# Side-chain swaps in a minibinder against the toxin CcdB

The starting design is an 88-residue helical minibinder that rests its first two helices, and the loop between them, against the toxin CcdB from Providencia.

Target sequence: MQFIVYEYKRVSHYKMFIDVQSDIVDTPGRRMVIPLVESHNLSEIVNHLLFPIVKVNGNDYRVMTTELSSVSGSVMGEVIADISADADTIKNAINVLFWGI

Starting binder: MSEKERELVELGIDRAPEYIRRLREPGLDPDEAEMLSSGLIFAMRVLLRAAGREEEIPEVTRMARAKDAESLERVGEIYRELVREIRQ

Predicted starting complex, target first:
Amino acid sequence: MQFIVYEYKRVSHYKMFIDVQSDIVDTPGRRMVIPLVESHNLSEIVNHLLFPIVKVNGNDYRVMTTELSSVSGSVMGEVIADISADADTIKNAINVLFWGI
Amino acid sequence: MSEKERELVELGIDRAPEYIRRLREPGLDPDEAEMLSSGLIFAMRVLLRAAGREEEIPEVTRMARAKDAESLERVGEIYRELVREIRQ
């Protein structure tokens, strides 16, 4: 579901990701996602518009927009959070990725 | 070079070695590999542009997508050249 944060179910350096695919777009067995990493893993100088900070259950994460990819439904684990309140921030980051606005 | 371009260059310098290192790990999950490759392609494109080597973008992209050990070694060599050239 769009703007839901899921656990990365398989063994991975990625722990969680945000589903960014529209709920009306059906791609059987796959979803377009952006991984989240703990905010302290990136320098404060790194572009905040392209790599925005979002809060997930009280902790700060960076939206790693340039690492956007599709994933198999089999790696979509437990629901961690709904961050639809940050939808505009995330959409803006995606717009930077694709159109450089 | 604009401030926005400089920020992306610094990101590319910081992140590209990590992408390469992770992509070389045995047993890497295929979906994780695609995320890392996407990040590596973006990072290398930024560095190639900053060094004035845009003509190499298609071949470096191909190697980053291929992900085999020889291709990743070559991408690593190019990365080190680019960092030296940018920081001169």
């Amino acid at each position: 579901m769009q703007f839901i944060v899921y656990e990365y179910k398989r063994v991975s350096h990625y722990k969680m990701f945000i589903d960014v695919q529209s709920d009306i777009v059906d791609t059987p067995g796959r979803r377009m996602v952006i991984p989240l990493v703990e905010s302290h893993n990136l320098s404060e100088i790194v572009n905040h518009l392209l790599f925005p900070i979002v809060k997930v259950n009280g902790n700060d994460y960076r939206v790693m927009t340039t690492e956007l990819s599709s994933v198999s439904g089999s790696v979509m684990g437990e629901v961690i959070a709904d961050i639809s309140a940050d939808a505009d921030t995330i959409k803006n980051a995606i717009n930077v990725l694709f159109w450089g606005i | 070079m604009s401030e926005k371009e400089r920020e992306l260059v610094e990101l590319g310098i910081d992140r590209a070695p990590e992408y390469i290192r992770r992509l070389r790990e045995p047993g890497l999950d295929p979906d994780e590999a695609e995320m890392l490759s996407s990040g590596l392609i973006f990072a290398m494109r930024v560095l190639l542009r900053a060094a004035g080597r845009e003509e190499e973008i298609p071949e470096v992209t191909r190697m980053a997508r291929a992900k085999d050990a020889e291709s990743l070694e070559r991408v690593g060599e190019i990365y080190r050249e680019l960092v030296r050239e940018i920081r001169q």

All structures and binding outcomes here are predictions, with no experimental measurement behind them.

On binder helix 1, E7 hydrogen-bonds to target N47, L11 lies against target V46 and F51, and R15 and Y19 engage target E67. Binder D29, D31 and E32 form an acidic cluster facing target Y8, R10, S12, H13 and R30. Along helix 2, binder M35 and L36 meet target Y14, S38 bonds to the target backbone, and F42 covers target L50 and T66.

Each trial swaps binder residues in the baseline, meaning the best design so far.

## Trial 1: L8->Y, Y19->E, F42->S

With L8->Y, Y19->E and F42->S, predicted affinity decreases sharply. L8 only grazes target L50, but the other swaps remove interface rings, and E19 brings an acid near target E67. Lost packing and charge repulsion are plausible causes, although the variant cannot be placed reliably enough to tell.

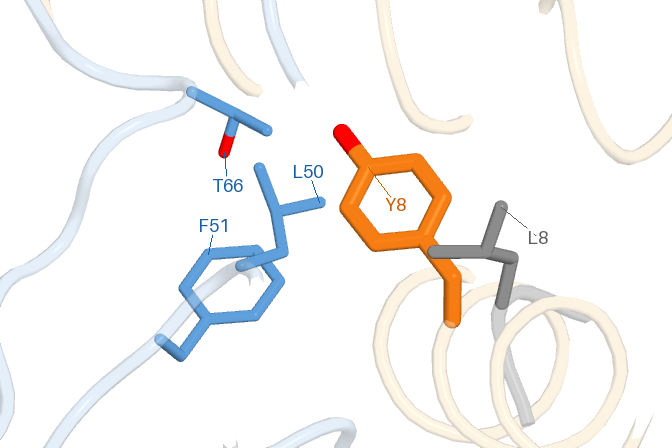
L8->Y overlaid on the baseline pose, with the old side chain gray, the new one orange, and target L50, F51 and T66 blue. The close-ups each come from a single predicted structure, whose polar contacts are dashed; the text goes by what most predictions agree on, which may be fewer bonds.

## Trial 2: E7->L, E32->N

Together, E7->L and E32->N are predicted to impair binding severely. Leucine cannot keep E7's hydrogen bond to target N47. Asparagine, shorter than glutamate and neutral, may miss E32's bonds to target S12 and the H13 backbone. The new contacts are uncertain, and either swap could be responsible.

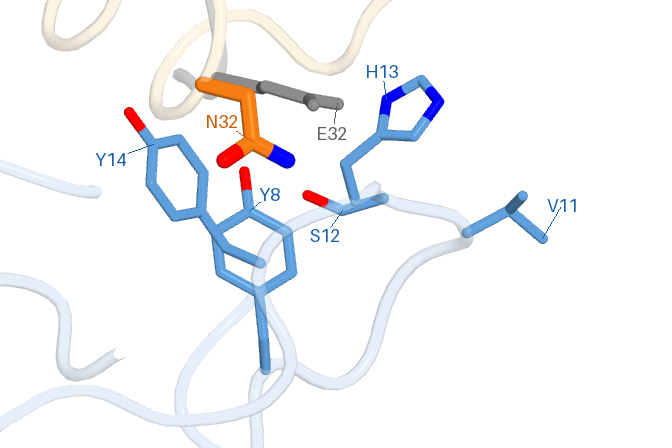
E32->N overlaid on the baseline pose, beside target Y8, S12, H13 and Y14.

## Trial 3: R15->N

R15->N alone makes the modelled interaction much weaker. Arginine forms a salt bridge with target E67, whereas the variant finds no dependable placement. This suggests that length, positive charge or both matter here.

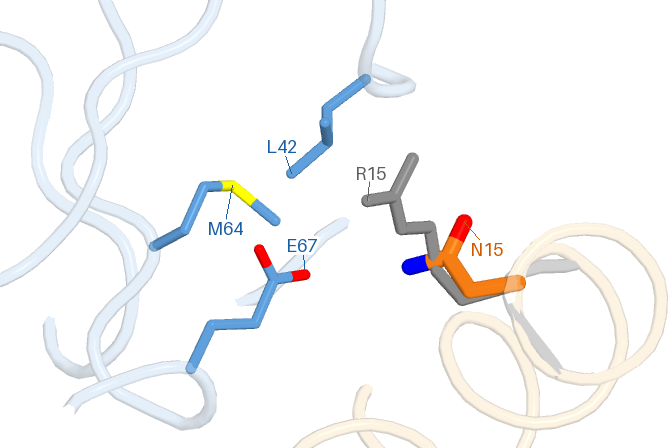
R15->N overlaid on the baseline pose, near target L42, M64 and E67.

## Trial 4: M35->L

M35->L is predicted to be very harmful. Methionine nestles among target Y8, Y14 and P35. Leucine is also hydrophobic, yet yields no convincing complex, perhaps because its shorter, branched side chain cannot follow the same path.

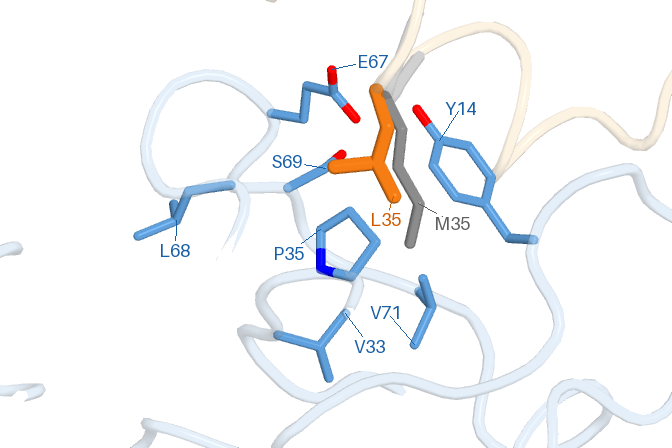
M35->L overlaid on the baseline pose, among target Y14, V33, P35 and L68.

## Trial 5: L11->I, R15->E, F42->Y

The variant with L11->I, R15->E and F42->Y is predicted to bind far more weakly, and its position is unresolved. Reversing the charge opposite target E67 is a likely cause, given trial 3. Altered branching beside target V46 and F51, or an added hydroxyl near L50 and T66, may also contribute.

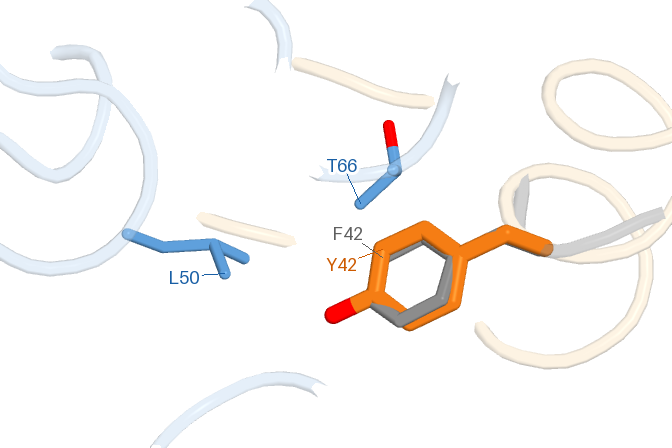
F42->Y overlaid on the baseline pose, beside target L50 and T66.

## Trial 6: E7->F, D29->H, M35->L

Combining E7->F, D29->H and M35->L greatly decreases predicted affinity, leaving no trustworthy arrangement. Histidine lacks the negative charge that pairs D29 with target R10, and phenylalanine cannot replace the hydrogen bond to target N47. Since M35->L is damaging alone, the cost of the other swaps is unknown.

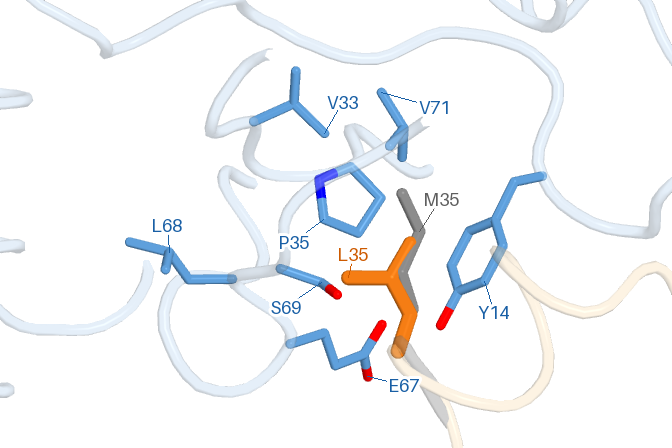
M35->L in this variant, overlaid on the baseline pose near target Y14, V33 and P35.

## Trial 7: M35->F, S38->Y

After M35->F and S38->Y, the modelled interaction gets much weaker. The small S38 sits close enough to hydrogen-bond with the backbone of target T66 and L68. Rigid rings here and in methionine's niche may crowd helix 2 away, though no reliable structure confirms this.

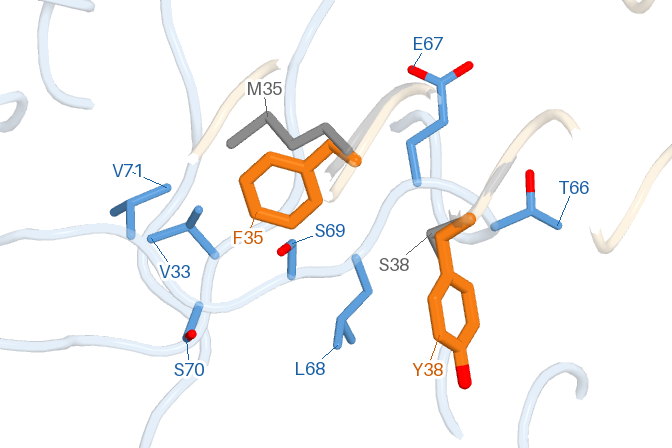
M35->F and S38->Y overlaid on the baseline pose, with target V33 and T66 through V71.

## Trial 8: D31->N

D31->N is predicted to impair binding greatly. Aspartate forms salt bridges with target R10 and R30, touches V71 and bonds to the S72 backbone. The variant's contacts are unclear, but asparagine has nearly the same shape, which points to lost charge as the cause.

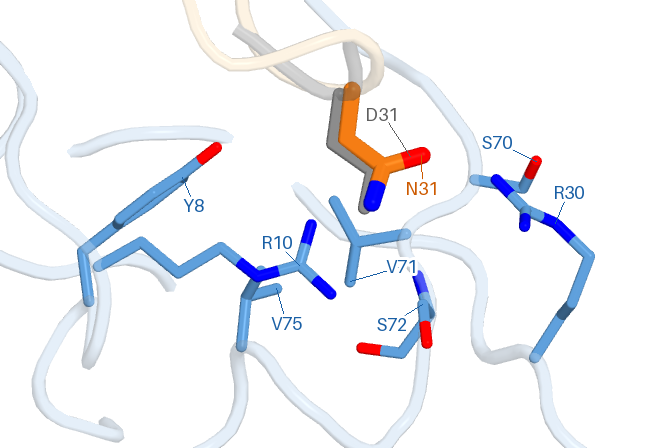
D31->N overlaid on the baseline pose, near target R10, R30, V71 and S72.

## Trial 9: E32->D

With E32->D, the design is predicted to bind much more weakly and has no well-defined position. The charge remains, but the side chain is one carbon shorter. Glutamate's reach to target S12 and H13 therefore seems important.

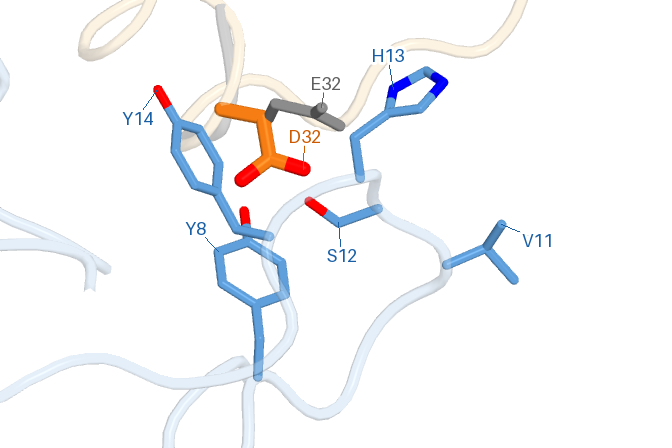
E32->D overlaid on the baseline pose, facing target S12, H13 and Y14.

## Trial 10: D31->Y, E32->Y, S38->R

D31->Y, E32->Y and S38->R are jointly predicted to be very harmful. Both acids have already proved sensitive to milder swaps, and arginine adds bulk beside the target backbone. Lost polar contacts and crowding could each explain why no credible complex emerges.

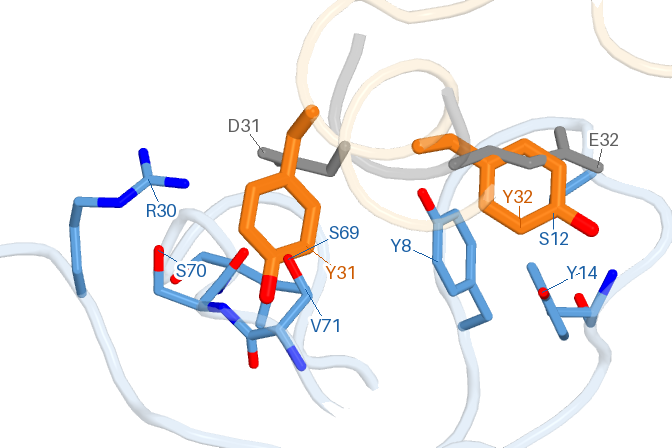
D31->Y and E32->Y overlaid on the baseline pose, with target Y8, Y14, R30 and V71.

## Trial 11: L11->Y, E32->R

On swapping L11->Y and E32->R, predicted affinity decreases steeply, and the binder's placement becomes uncertain. Arginine's side chain cannot accept the hydrogen bonds that glutamate takes from the target loop. That may be enough, so tyrosine's fit against target V46 and F51 remains an open question.

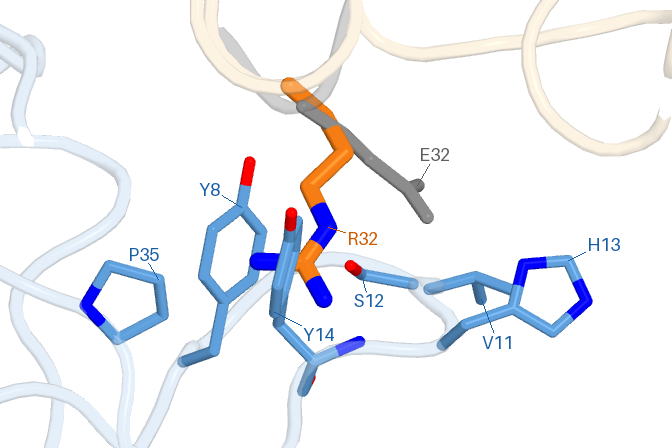
E32->R overlaid on the baseline pose, beside target Y8, S12, H13 and Y14.

## Trial 12: S38->N

S38->N is predicted to improve binding and enters the baseline. Asparagine keeps the hydrogen bond to the target L68 backbone but gives up serine's contacts with target T66 and E67. Binder E7 also loses its bond to target N47. These losses do not explain the gain.

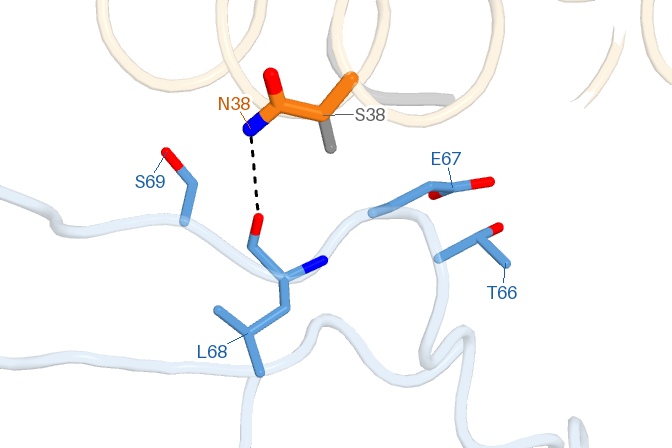
S38->N beside target T66, E67, L68 and S69.

## Trial 13: E10->A

E10->A makes the modelled interaction stronger and is carried forward. Glutamate has no lasting contact with the target, whereas alanine rests against target I45. A small nonpolar group probably suits this hydrophobic neighbour better than a charge does.

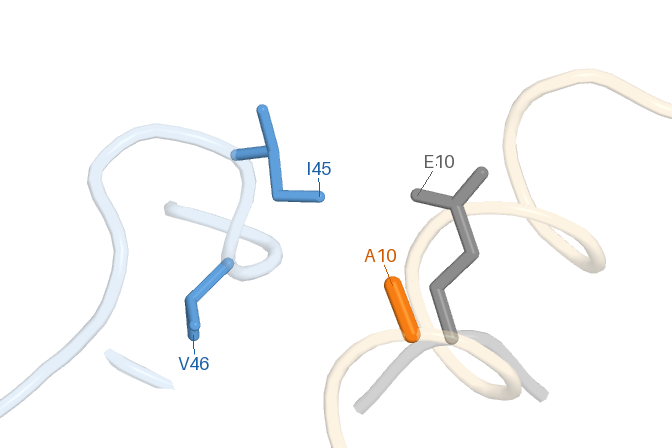
E10->A next to target I45 and V46.

## Trial 14: K4->E, R15->K

K4->E with R15->K is predicted to be helpful, and both join the baseline. Position 4 loses its faint contact with target N47 and G100. K15 only brushes target M64 and E67, without arginine's salt bridge, and binder A10 no longer meets target I45.

The contacts do not account for the improvement, and neither swap can be credited alone. Unlike asparagine or glutamate, however, lysine keeps a positive charge near target E67, which may be why it is tolerated.

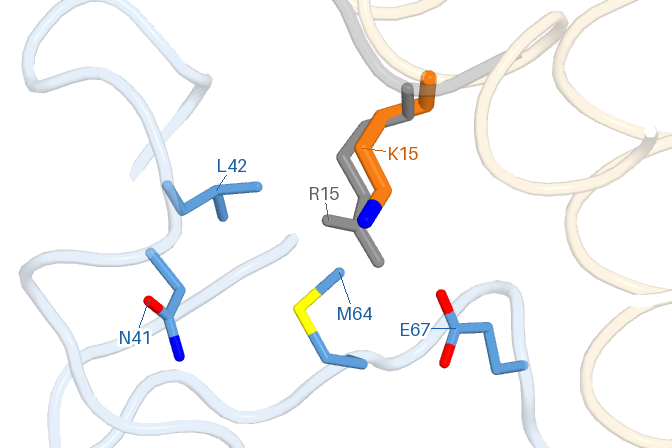
R15->K near target N41, L42, M64 and E67.

## Trial 15: Y19->N, E32->L, N38->L

The design carrying Y19->N, E32->L and N38->L is predicted to bind far more weakly and is set aside. Leucine side chains cannot reproduce the hydrogen bonds to target S12, H13 or L68, and N19 may fall short of target E67. These remain inferences, since the variant cannot be positioned with confidence.

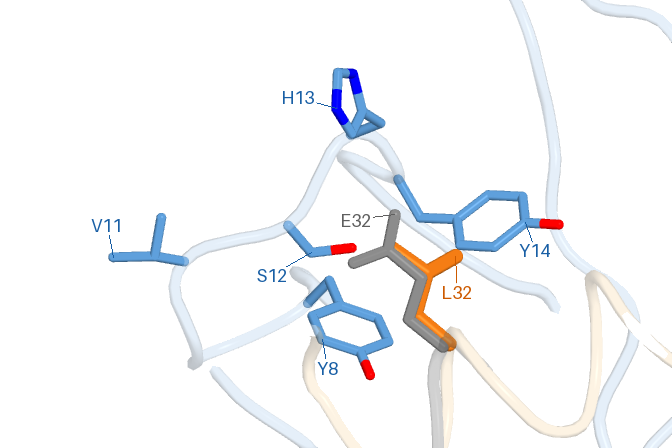
E32->L overlaid on the baseline pose, with target Y8, S12, H13 and Y14.

## Trial 16: D31->E

D31->E decreases predicted affinity, so the baseline keeps aspartate. Glutamate retains the salt bridge to target R30 and the contacts with V71 and S72, and also reaches V75. The contacts show no obvious defect, though extra length may add strain or flexibility. The penalty is smaller than for D31->N on the starting design, consistent with charge mattering most.

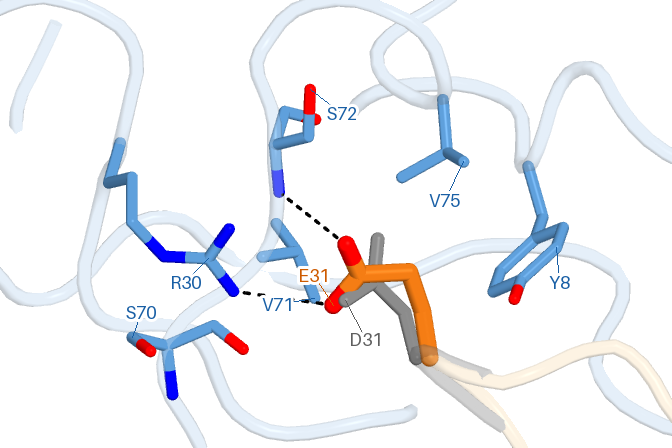
D31->E among target R30, V71, S72 and V75.

## Trial 17: L11->F, E34->N, L82->A

With L11->F, E34->N and L82->A, the design is predicted to bind more tightly, and all three are kept. F11 preserves the contacts with target V46 and F51 and extends to M64. Position 34 still only skims target S69, and position 82, on helix 4, has no persistent target contact before or after.

Meanwhile, binder G39 loses a backbone hydrogen bond to target T66, and binder F42 loses contact with target L97. Broader hydrophobic coverage by F11 may outweigh these losses, but no variant isolates it.

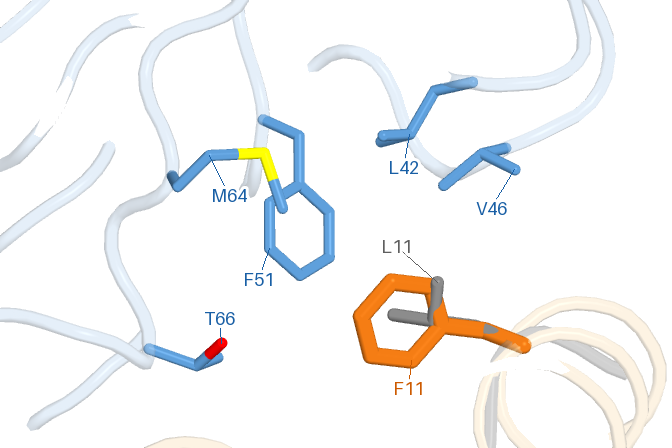
L11->F surrounded by target L42, V46, F51, M64 and T66.

## The final design

The best design comes from trial 17 and carries K4->E, E10->A, L11->F, R15->K, E34->N, S38->N and L82->A. It is predicted to bind far more tightly than the start, with a confidently modelled interface.

Final binder: MSEEERELVAFGIDKAPEYIRRLREPGLDPDEANMLSNGLIFAMRVLLRAAGREEEIPEVTRMARAKDAESLERVGEIYREAVREIRQ

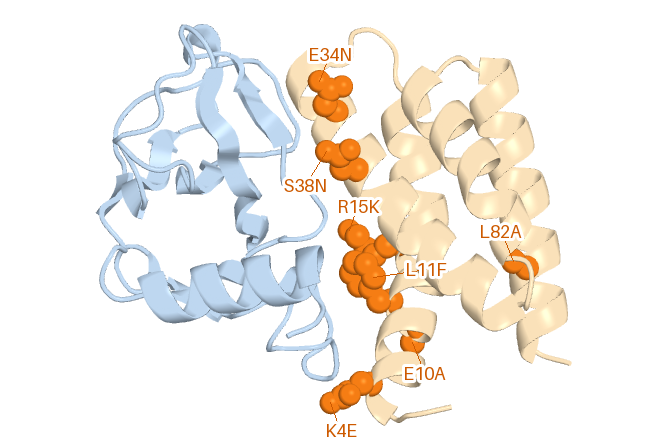
The final complex, with the target pale blue, the binder pale orange, and side chains that differ from the start as orange spheres.

## What this target wants from a binder

The predictions favor a precisely shaped acidic cluster. Binder D29 pairs with target R10, D31 pairs with target R30, and E32 reaches the target loop at S12 and H13. Aspartate and glutamate are not interchangeable: position 31 prefers the shorter acid and position 32 the longer.

Nonpolar contacts flank this cluster's helix. Binder M35 lies against target Y14 and P35, L36 against target Y14, F42 against target L50 and T66, and F11 against target V46, F51 and M64. Support is most direct for flexible methionine at 35, since the phenylalanines are tested only in combinations and L36 is never varied.

The models also favor alanine over glutamate at binder position 10, asparagine at 38 facing the target backbone, and a long, positive side chain at 15, with Y19 retained beside target E67. They argue against neutralizing or resizing the acids at 31 and 32, placing leucine at 35, or removing the positive charge at 15. Bulky residues at 38 also look risky, although they appear only alongside other swaps.